Interviewer: The target is a DUF1488 family protein from Sulfuricurvum sp.: MQNRHRLGRKMNIQFNLQGSTPWAVDKGISFIAKVDGNNVTCTVTKEYLTDCDPVNKERSDIDKFNANKYRIQSIAEDKIRNKIFPVIINKSDLK

The starting nanobody, numbered sequentially rather than by an antibody scheme, is: QVQLQESGGGLVQPGGSLRLSCAASGLTGDIESMSWYRQAPGKERELVATTYVNFNVIQYADSVKGRFTISRDNAKNTVSLQMNSLKPEDTAVYYCNLITVTWSGPDEYWGQGTQVTVSS

Here is the predicted structure of the unmutated complex.
């Protein structure tokens, strides 16, 4: 086995950790990613949540987050792997 | 209690150098980032430099690139800012900023600030 796999190894990124839940902040919803054992704060903006779940006006920001968790986490993962910090998912990421 | 102890500010001539230091103690979570901000009289506080501890990601304001260097001593939880080729426009109060993260989320801490004055 050549060493190229070790040289290109991906970060271990986990979401939905036991004992960790998303929470409201002024600009939206924050959540934790565990990246190679270390906590990293991620935030999705209210503007993103409104645009990704526009039909249900009564759904809270937390409920919008939970309903769209896979998409939001996928974007956060891409930002982490590209070392784009701080990890903020905003309206421009809907594309 | 988390405490930030800043040092190294002072009066220096243009072209001179200073080294700021900030030591963190009383930590109860992971350090996510350590940063330096500055605020000149009548201006908004602006980011100068940030290090994201576990990723070797360093960011600088364009105005200080090539002149300032942020570094961290992991064993001492200390961040330093080496400031070379100082200019009068670098005159400001410099603040250490710390973000820690626990399972319950991030916490942000600020130092008391240290004055840097660059004057001919």
């Amino acid at each position: 086995m050549q060493n190229r796999h070790r040289l290109g190894r991906k970060m271990n990124i986990q979401f939905n950790l036991q004992g960790s839940t998303p929470w409201a902040v002024d600009k939206g919803i924050s959540f934790i990613a565990k990246v190679d054992g270390n906590n990293v704060t991620c935030t999705v903006t209210k503007e993103y949540l409104t645009d990704c779940d526009p039909v249900n006006k009564e759904r809270s920001d937390i409920d919008k987050f939970n309903a769209n968790k896979y998409r939001i986490q996928s974007i956060a993962e891409d930002k982490i792997r590209n070392k784009i910090f701080p990890v903020i998912i905003n309206k421009s990421d809907l594309k | 209690q988390v405490q930030l102890q800043e040092s190294g500010g002072g009066l220096v001539q243009p072209g001179g150098s200073l080294r700021l230091s900030c030591a963190a103690s009383g930590l109860t979570g992971d350090i996510e980032s350590m940063s330096w901000y500055r605020q000149a009289p009548g201006k908004e506080r602006e980011l100068v430099a940030t290090t994201y501890v576990n990723f070797n990601v360093i960011q600088y304001a364009d105005s200080v690139k090539g002149r300032f260097t942020i570094s961290r001593d992991n064993a001492k939880n200390t961040v330093s800012l080496q400031m070379n080729s100082l200019k009068p426009e670098d005159t400001a109060v410099y603040y250490c900023n710390l973000i820690t993260v626990t399972w319950s989320g991030p916490d942000e801490y600020w130092g008391q600030g240290t004055q840097v004055t660059v004057s001919s």

How does it sit?

Designer: Structures and outcomes here are all model predictions, not measurements. In CDR1, Asp30 hydrogen-bonds to target Asn39, and Glu32 to target Thr41 and its backbone. In CDR2, Tyr52, Phe55 and Val57 gather around target Phe85, with Phe55 also reaching target Val35 and Val40. Binder Asn54 bonds to target Asn38, and binder Gln59 to the Phe85 backbone. In CDR3, Val101 rests on target Asn39, Trp103 on target Gly19, and Pro106 on target Trp23 and Thr41.

Interviewer: What happens with lysine in place of the binder's Glu32 and tyrosine in place of Phe55?

Designer: The mutant is inferior by the score, with no reliable placement. Lysine cannot accept hydrogen bonds from target Thr41 as glutamate can, and tyrosine brings a hydroxyl to a greasy patch. Either could be responsible.

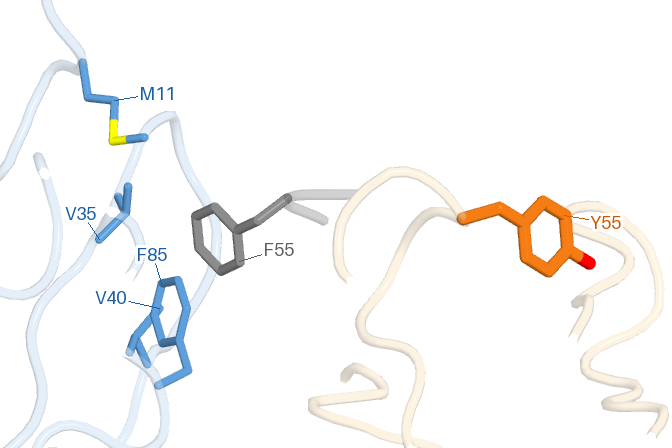
Tyrosine in place of Phe55, overlaid on the earlier pose near target Val35, Val40 and Phe85, with old side chain gray, new orange and target blue. These views use one predicted model apiece and draw its polar contacts as dashes; some don't hold up in repeat predictions, and the text doesn't count them.

Interviewer: And methionine in place of Tyr52, with lysine in place of Thr102?

Designer: That is predicted to destabilize the complex, and the docking becomes uncertain. Methionine removes a ring from target Phe85, while lysine adds charge where threonine grazed target Ile32 and Asn39.

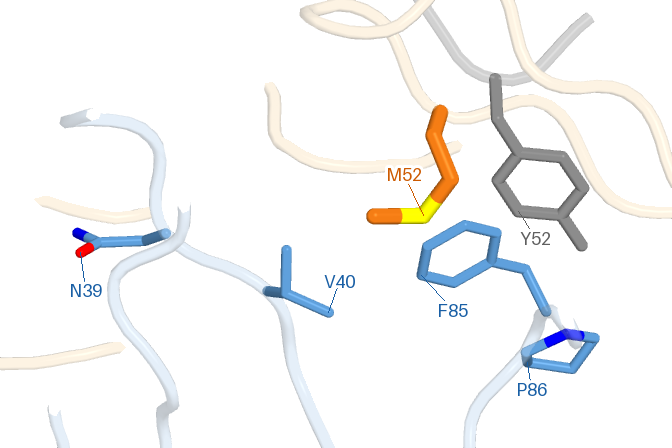
Methionine in place of Tyr52, near target Val40, Phe85 and Pro86.

Interviewer: What about arginine in place of Ser104?

Designer: It is far superior by the score and becomes the best design so far. Serine had no steady contact, and arginine only brushes target Trp23, but binder Trp103 gains a backbone hydrogen bond to target Ser20. The benefit may come from how CDR3 settles.

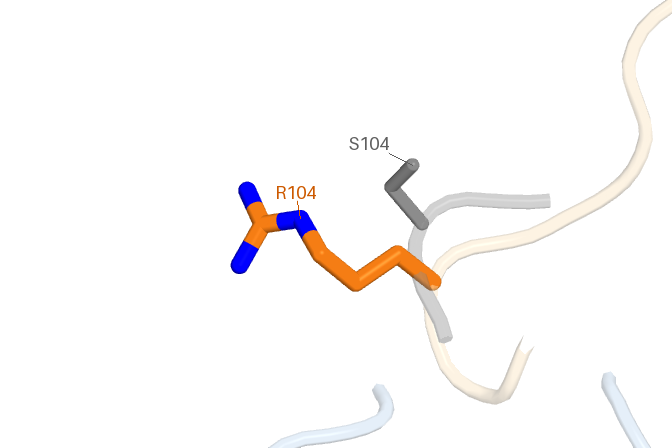
Arginine in place of Ser104, with no target residue close enough to draw.

Interviewer: Glycine in place of Asn54, and serine in place of Trp103?

Designer: Together they are predicted to stabilize the complex, so both are kept. Glycine hardly touches target Asn38, where asparagine packed. Serine gives up tryptophan's packing on target Gly19 and Ser20 but retains the backbone bond. Lost packing doesn't explain a gain, and neither mutation can be credited alone.

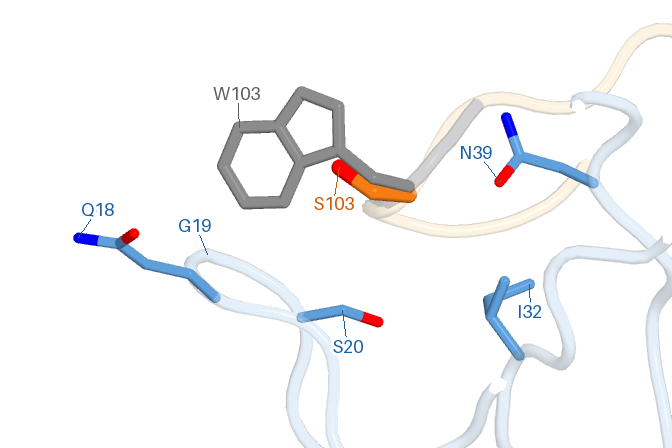
Serine in place of Trp103, near target Gly19, Ser20 and Ile32.

Interviewer: How does proline in place of Val53 fare?

Designer: By the score it is superior, and it joins the best design so far. Neither residue steadily touches the target. Proline restricts the backbone, so it may hold CDR2 in a useful shape.

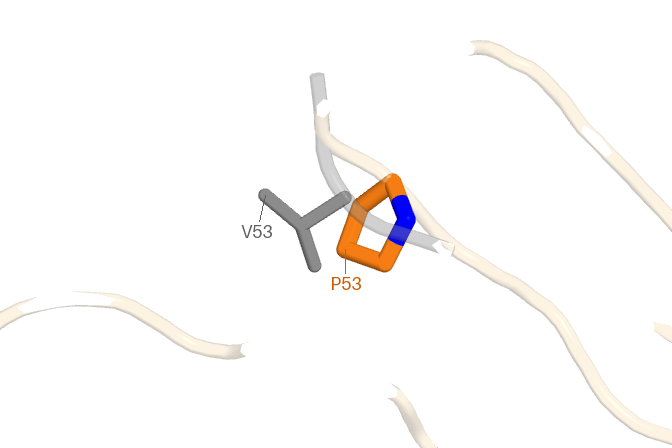
Proline in place of Val53, with no target residue close enough to draw.

Interviewer: Phenylalanine in place of Gln59, with valine in place of Ser103?

Designer: Strong destabilization is predicted. Phenylalanine cannot make glutamine's hydrogen bond to the backbone of target Phe85, and position 103 loses its bond to target Ser20. The nanobody shifts, also breaking a backbone bond from its Phe55 to target Lys83.

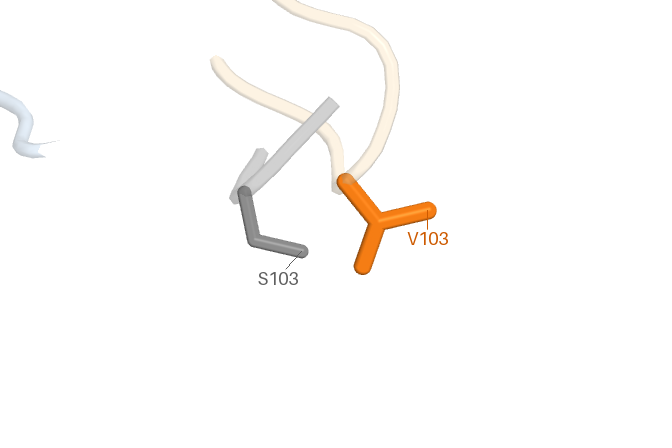
Valine in place of Ser103, with the old binder overlaid on the new pose and no target residue drawn.

Interviewer: Suppose methionine goes in place of Tyr52 and isoleucine in place of Thr102.

Designer: This mutant is far inferior by the score, and the model cannot place it confidently. Both mutants with Met52 suggest that tyrosine's ring matters against target Phe85, but both also remove Thr102 from beside target Ile32 and Asn39, so the cause stays open.

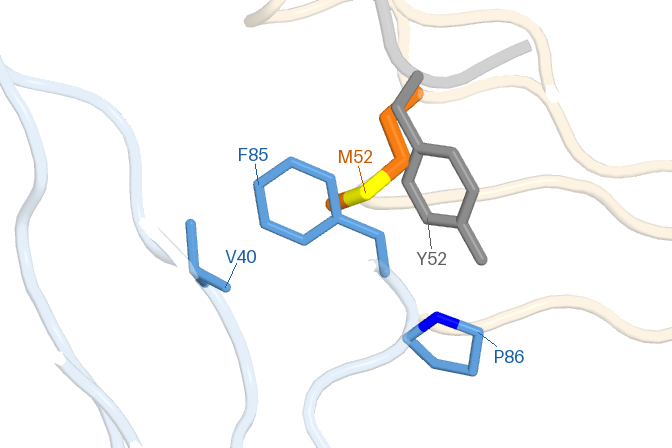
Methionine in place of Tyr52, beside target Val40, Phe85 and Pro86.

Interviewer: Arginine in place of Gly54, and isoleucine in place of Val101?

Designer: The pair is predicted to destabilize the complex greatly. Yet arginine packs on and bonds to target Asn38, and isoleucine reaches target Ile32 as well as Asn39. Binder Glu32 does lose packing on target Val40, so the added bulk may disturb the fit, but the contacts hardly explain so large a drop.

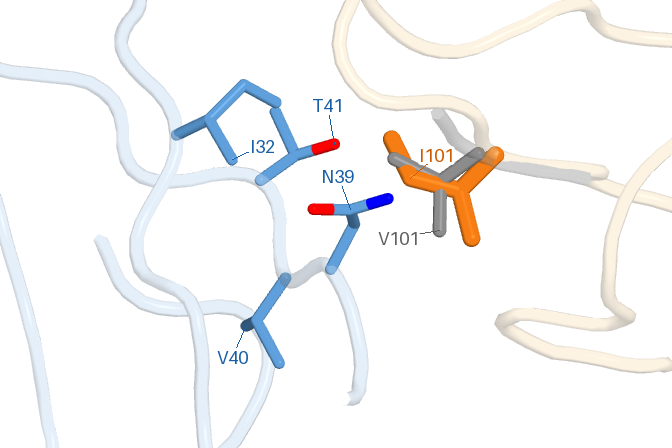
Isoleucine in place of Val101, near target Ile32, Asn39 and Val40.

Interviewer: What of threonine in place of Ile58 and serine in place of Asp107?

Designer: The score is essentially unchanged, and they aren't kept. Neither position has a steady contact before or after, though binder Phe55 picks up target Met11.

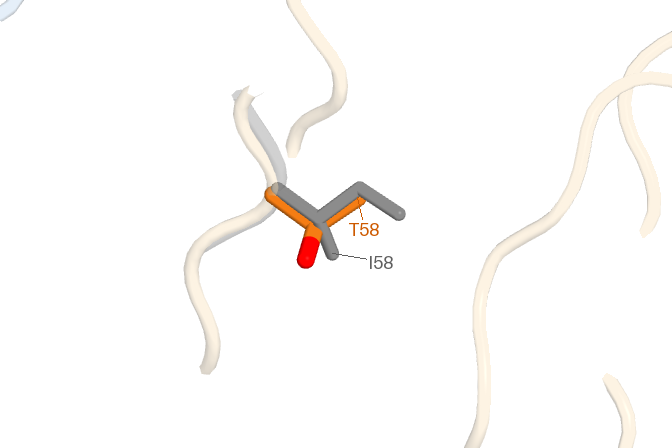
Threonine in place of Ile58, with no target residue close enough to draw.

Interviewer: Leucine in place of Phe55, with asparagine in place of Ser103?

Designer: That comes out inferior by the score. Leucine keeps target Val35 and Phe85 but trades Val40 for Asn38 and loses the backbone bond to Lys83. Asparagine loses target Ser20. As the pose moves, binder Gln59 switches its bond from the backbone of target Phe85 to that of Lys83.

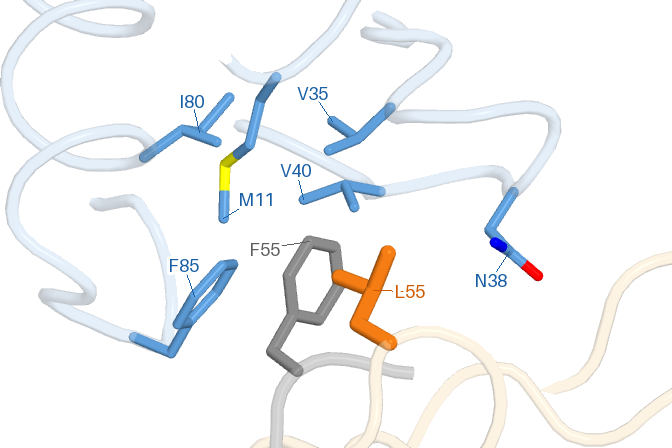
Leucine in place of Phe55, near target Val35, Asn38 and Phe85.

Interviewer: And isoleucine in place of Phe55, alone?

Designer: It is predicted to destabilize the complex. Isoleucine makes the same trade as leucine, and the shifted binder loses the bonds from Gln59 to target Phe85 and from Ser103 to target Ser20. Being hydrophobic is apparently not enough here, since shape seems to influence the whole pose.

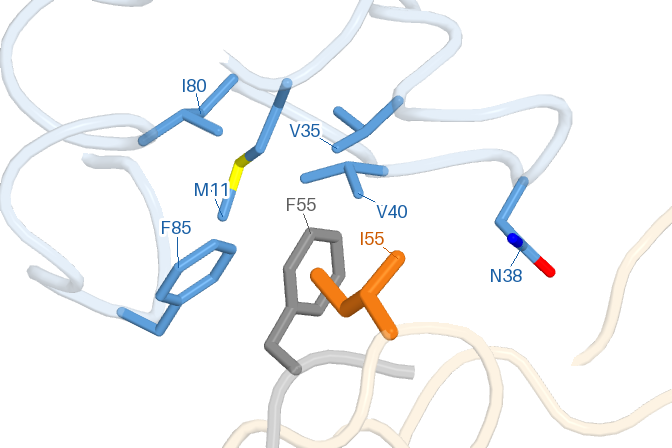
Isoleucine in place of Phe55, near target Val35, Asn38 and Phe85.

Interviewer: Aspartate in place of Ser103?

Designer: The score rates it inferior. The backbone bond to target Ser20 disappears, leaving only glancing contacts with that loop and with target Ile32 and Asn39. A carboxylate may be costly to shelter here without a positive partner.

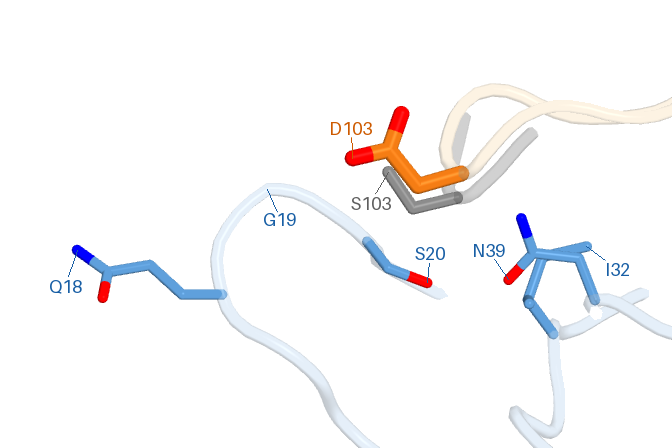
Aspartate in place of Ser103, near target Gln18, Gly19 and Ser20.

Interviewer: Arginine in place of Ser103, plus lysine in place of Pro106?

Designer: The predicted stability is about level, so the best design so far stands. Arginine preserves the bond to target Ser20 and adds one to the backbone of target Gln18. Lysine keeps proline's contact with target Thr41 but loses Trp23. Gain and loss may cancel.

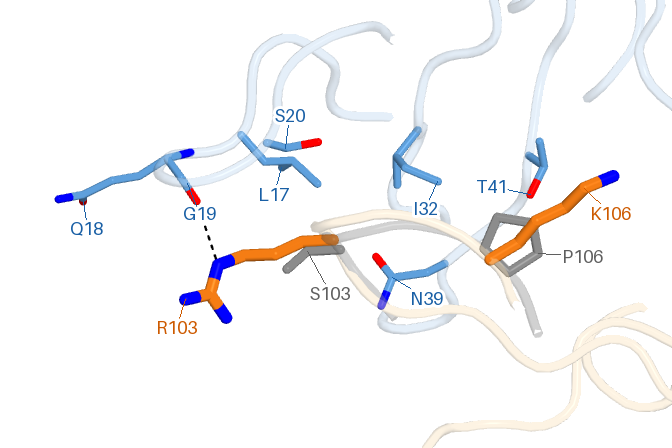
Arginine in place of Ser103 and lysine in place of Pro106, near target Gln18, Ser20 and Thr41.

Interviewer: What does valine in place of Glu32 do?

Designer: It is predicted to destabilize the complex severely, leaving no dependable pose. Glutamate packed on target Val40 and Thr41 and bonded to the latter's side chain and backbone. Valine is shorter and nonpolar, so this single mutation suggests those bonds anchor the binder.

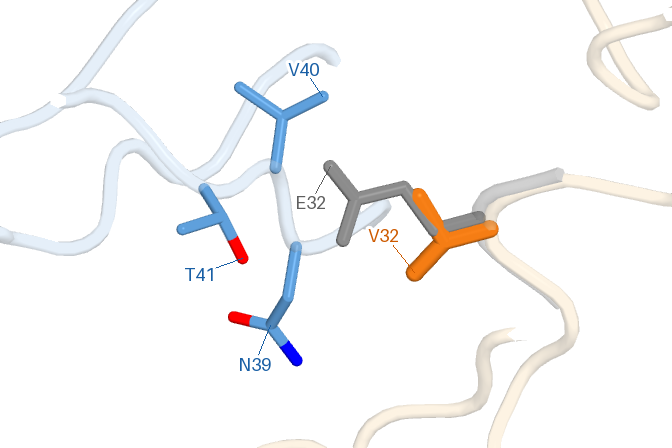
Valine in place of Glu32, overlaid on the earlier pose near target Asn39, Val40 and Thr41.

Interviewer: Threonine in place of Asp30, and proline in place of Gly105?

Designer: By the score, that is much inferior. Threonine loses aspartate's faint contacts with target Gly37 and Asn39. Proline packs on target Trp23, which glycine only skimmed, but the pose changes and the bonds to target Ser20, Lys83 and Phe85 vanish. CDR3 may need glycine's flexibility, although the mutation at 30 could contribute.

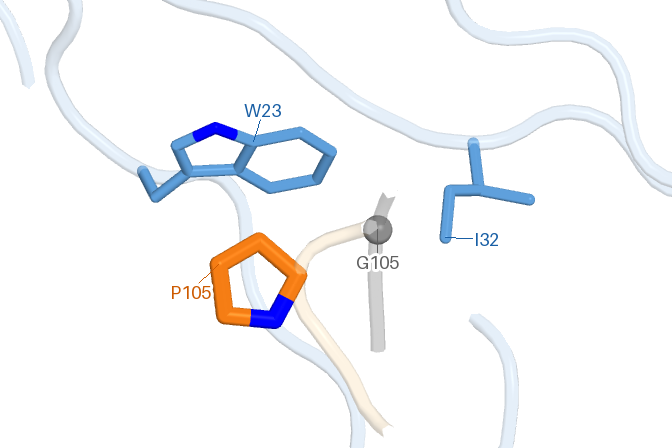
Proline in place of Gly105, near target Trp23 and Ile32.

Interviewer: Proline in place of Val57?

Designer: A large destabilization is predicted, and no clear binding mode emerges. Valine lay against target Lys83 and Phe85. Proline lacks a backbone NH and may distort this stretch of CDR2, spoiling that packing.

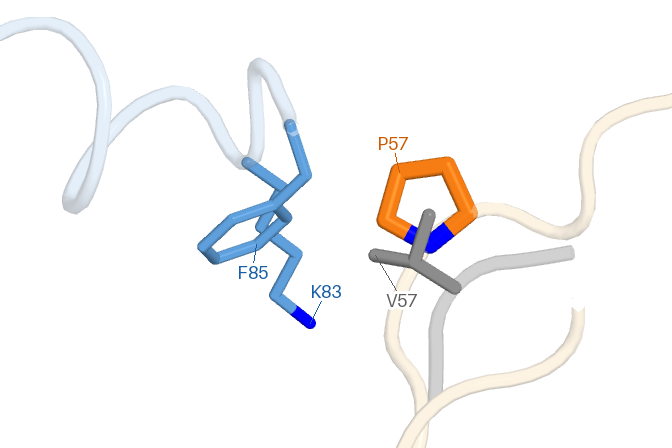
Proline in place of Val57, overlaid on the earlier pose near target Lys83 and Phe85.

Interviewer: Serine in place of Gly29, with valine in place of Phe55?

Designer: This mutant is superior by the score, and both mutations are kept. Position 29 has no steady contact either way. Valine loses target Val40 and the backbone bond to Lys83 but still packs on Val35 and Phe85. It may be compact enough to avoid the shift seen with leucine and isoleucine, though Ser29 could account for the gain.

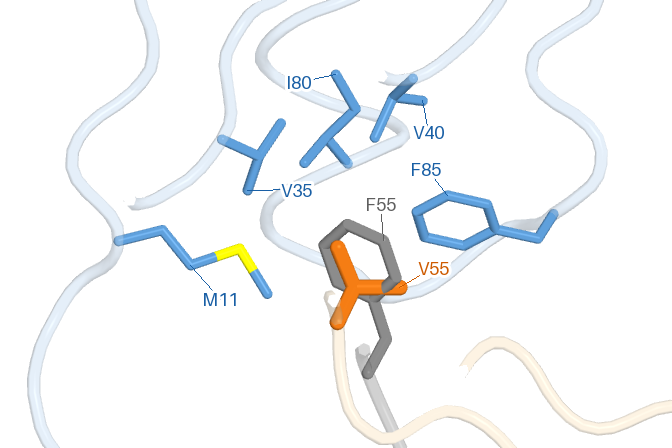
Valine in place of Phe55, near target Val35, Val40 and Phe85.

Interviewer: Which design is best overall?

Designer: That one, with Ser29, Pro53, Gly54, Val55, Ser103 and Arg104. It is far superior to the start by the score, and its interface is confidently predicted.

Its sequence is: QVQLQESGGGLVQPGGSLRLSCAASGLTSDIESMSWYRQAPGKERELVATTYPGVNVIQYADSVKGRFTISRDNAKNTVSLQMNSLKPEDTAVYYCNLITVTSRGPDEYWGQGTQVTVSS

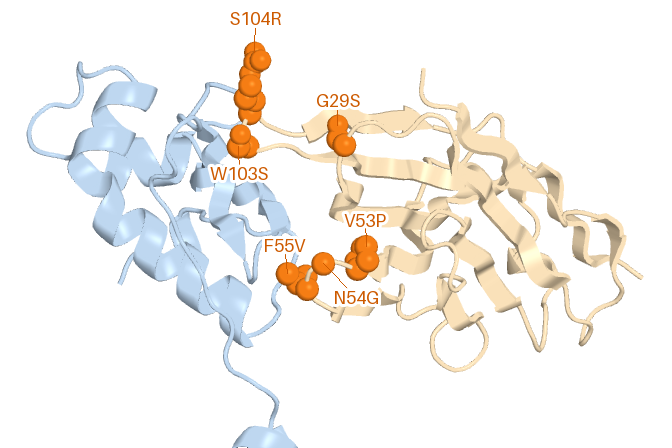
The final complex, with target pale blue, binder pale orange and side chains that differ from the start as orange spheres.

Interviewer: So what does this target want from a binder?

Designer: The predictions favor glutamate at binder position 32, bonding to target Thr41, and a cluster around target Phe85: aromatic Tyr52, compact hydrophobic Val55 and Val57, and Gln59 bonding to its backbone. They favor glycine at 54, whose backbone bonds to target Asn38 in the final design, and a residue at 103, such as serine, that preserves the backbone bond to target Ser20. Binder Val101 on target Asn39 and binder Pro106 on target Trp23 and Thr41 complete the interface, while Pro53 and Arg104 seem to help indirectly.

They disfavor valine at 32, isoleucine at 55, proline at 57 and aspartate at 103. Paired mutations also counsel caution about replacing Tyr52, Gln59 or Gly105, or enlarging 54 and 101 together. Extra contacts are not favored when they displace the existing hydrogen bonds.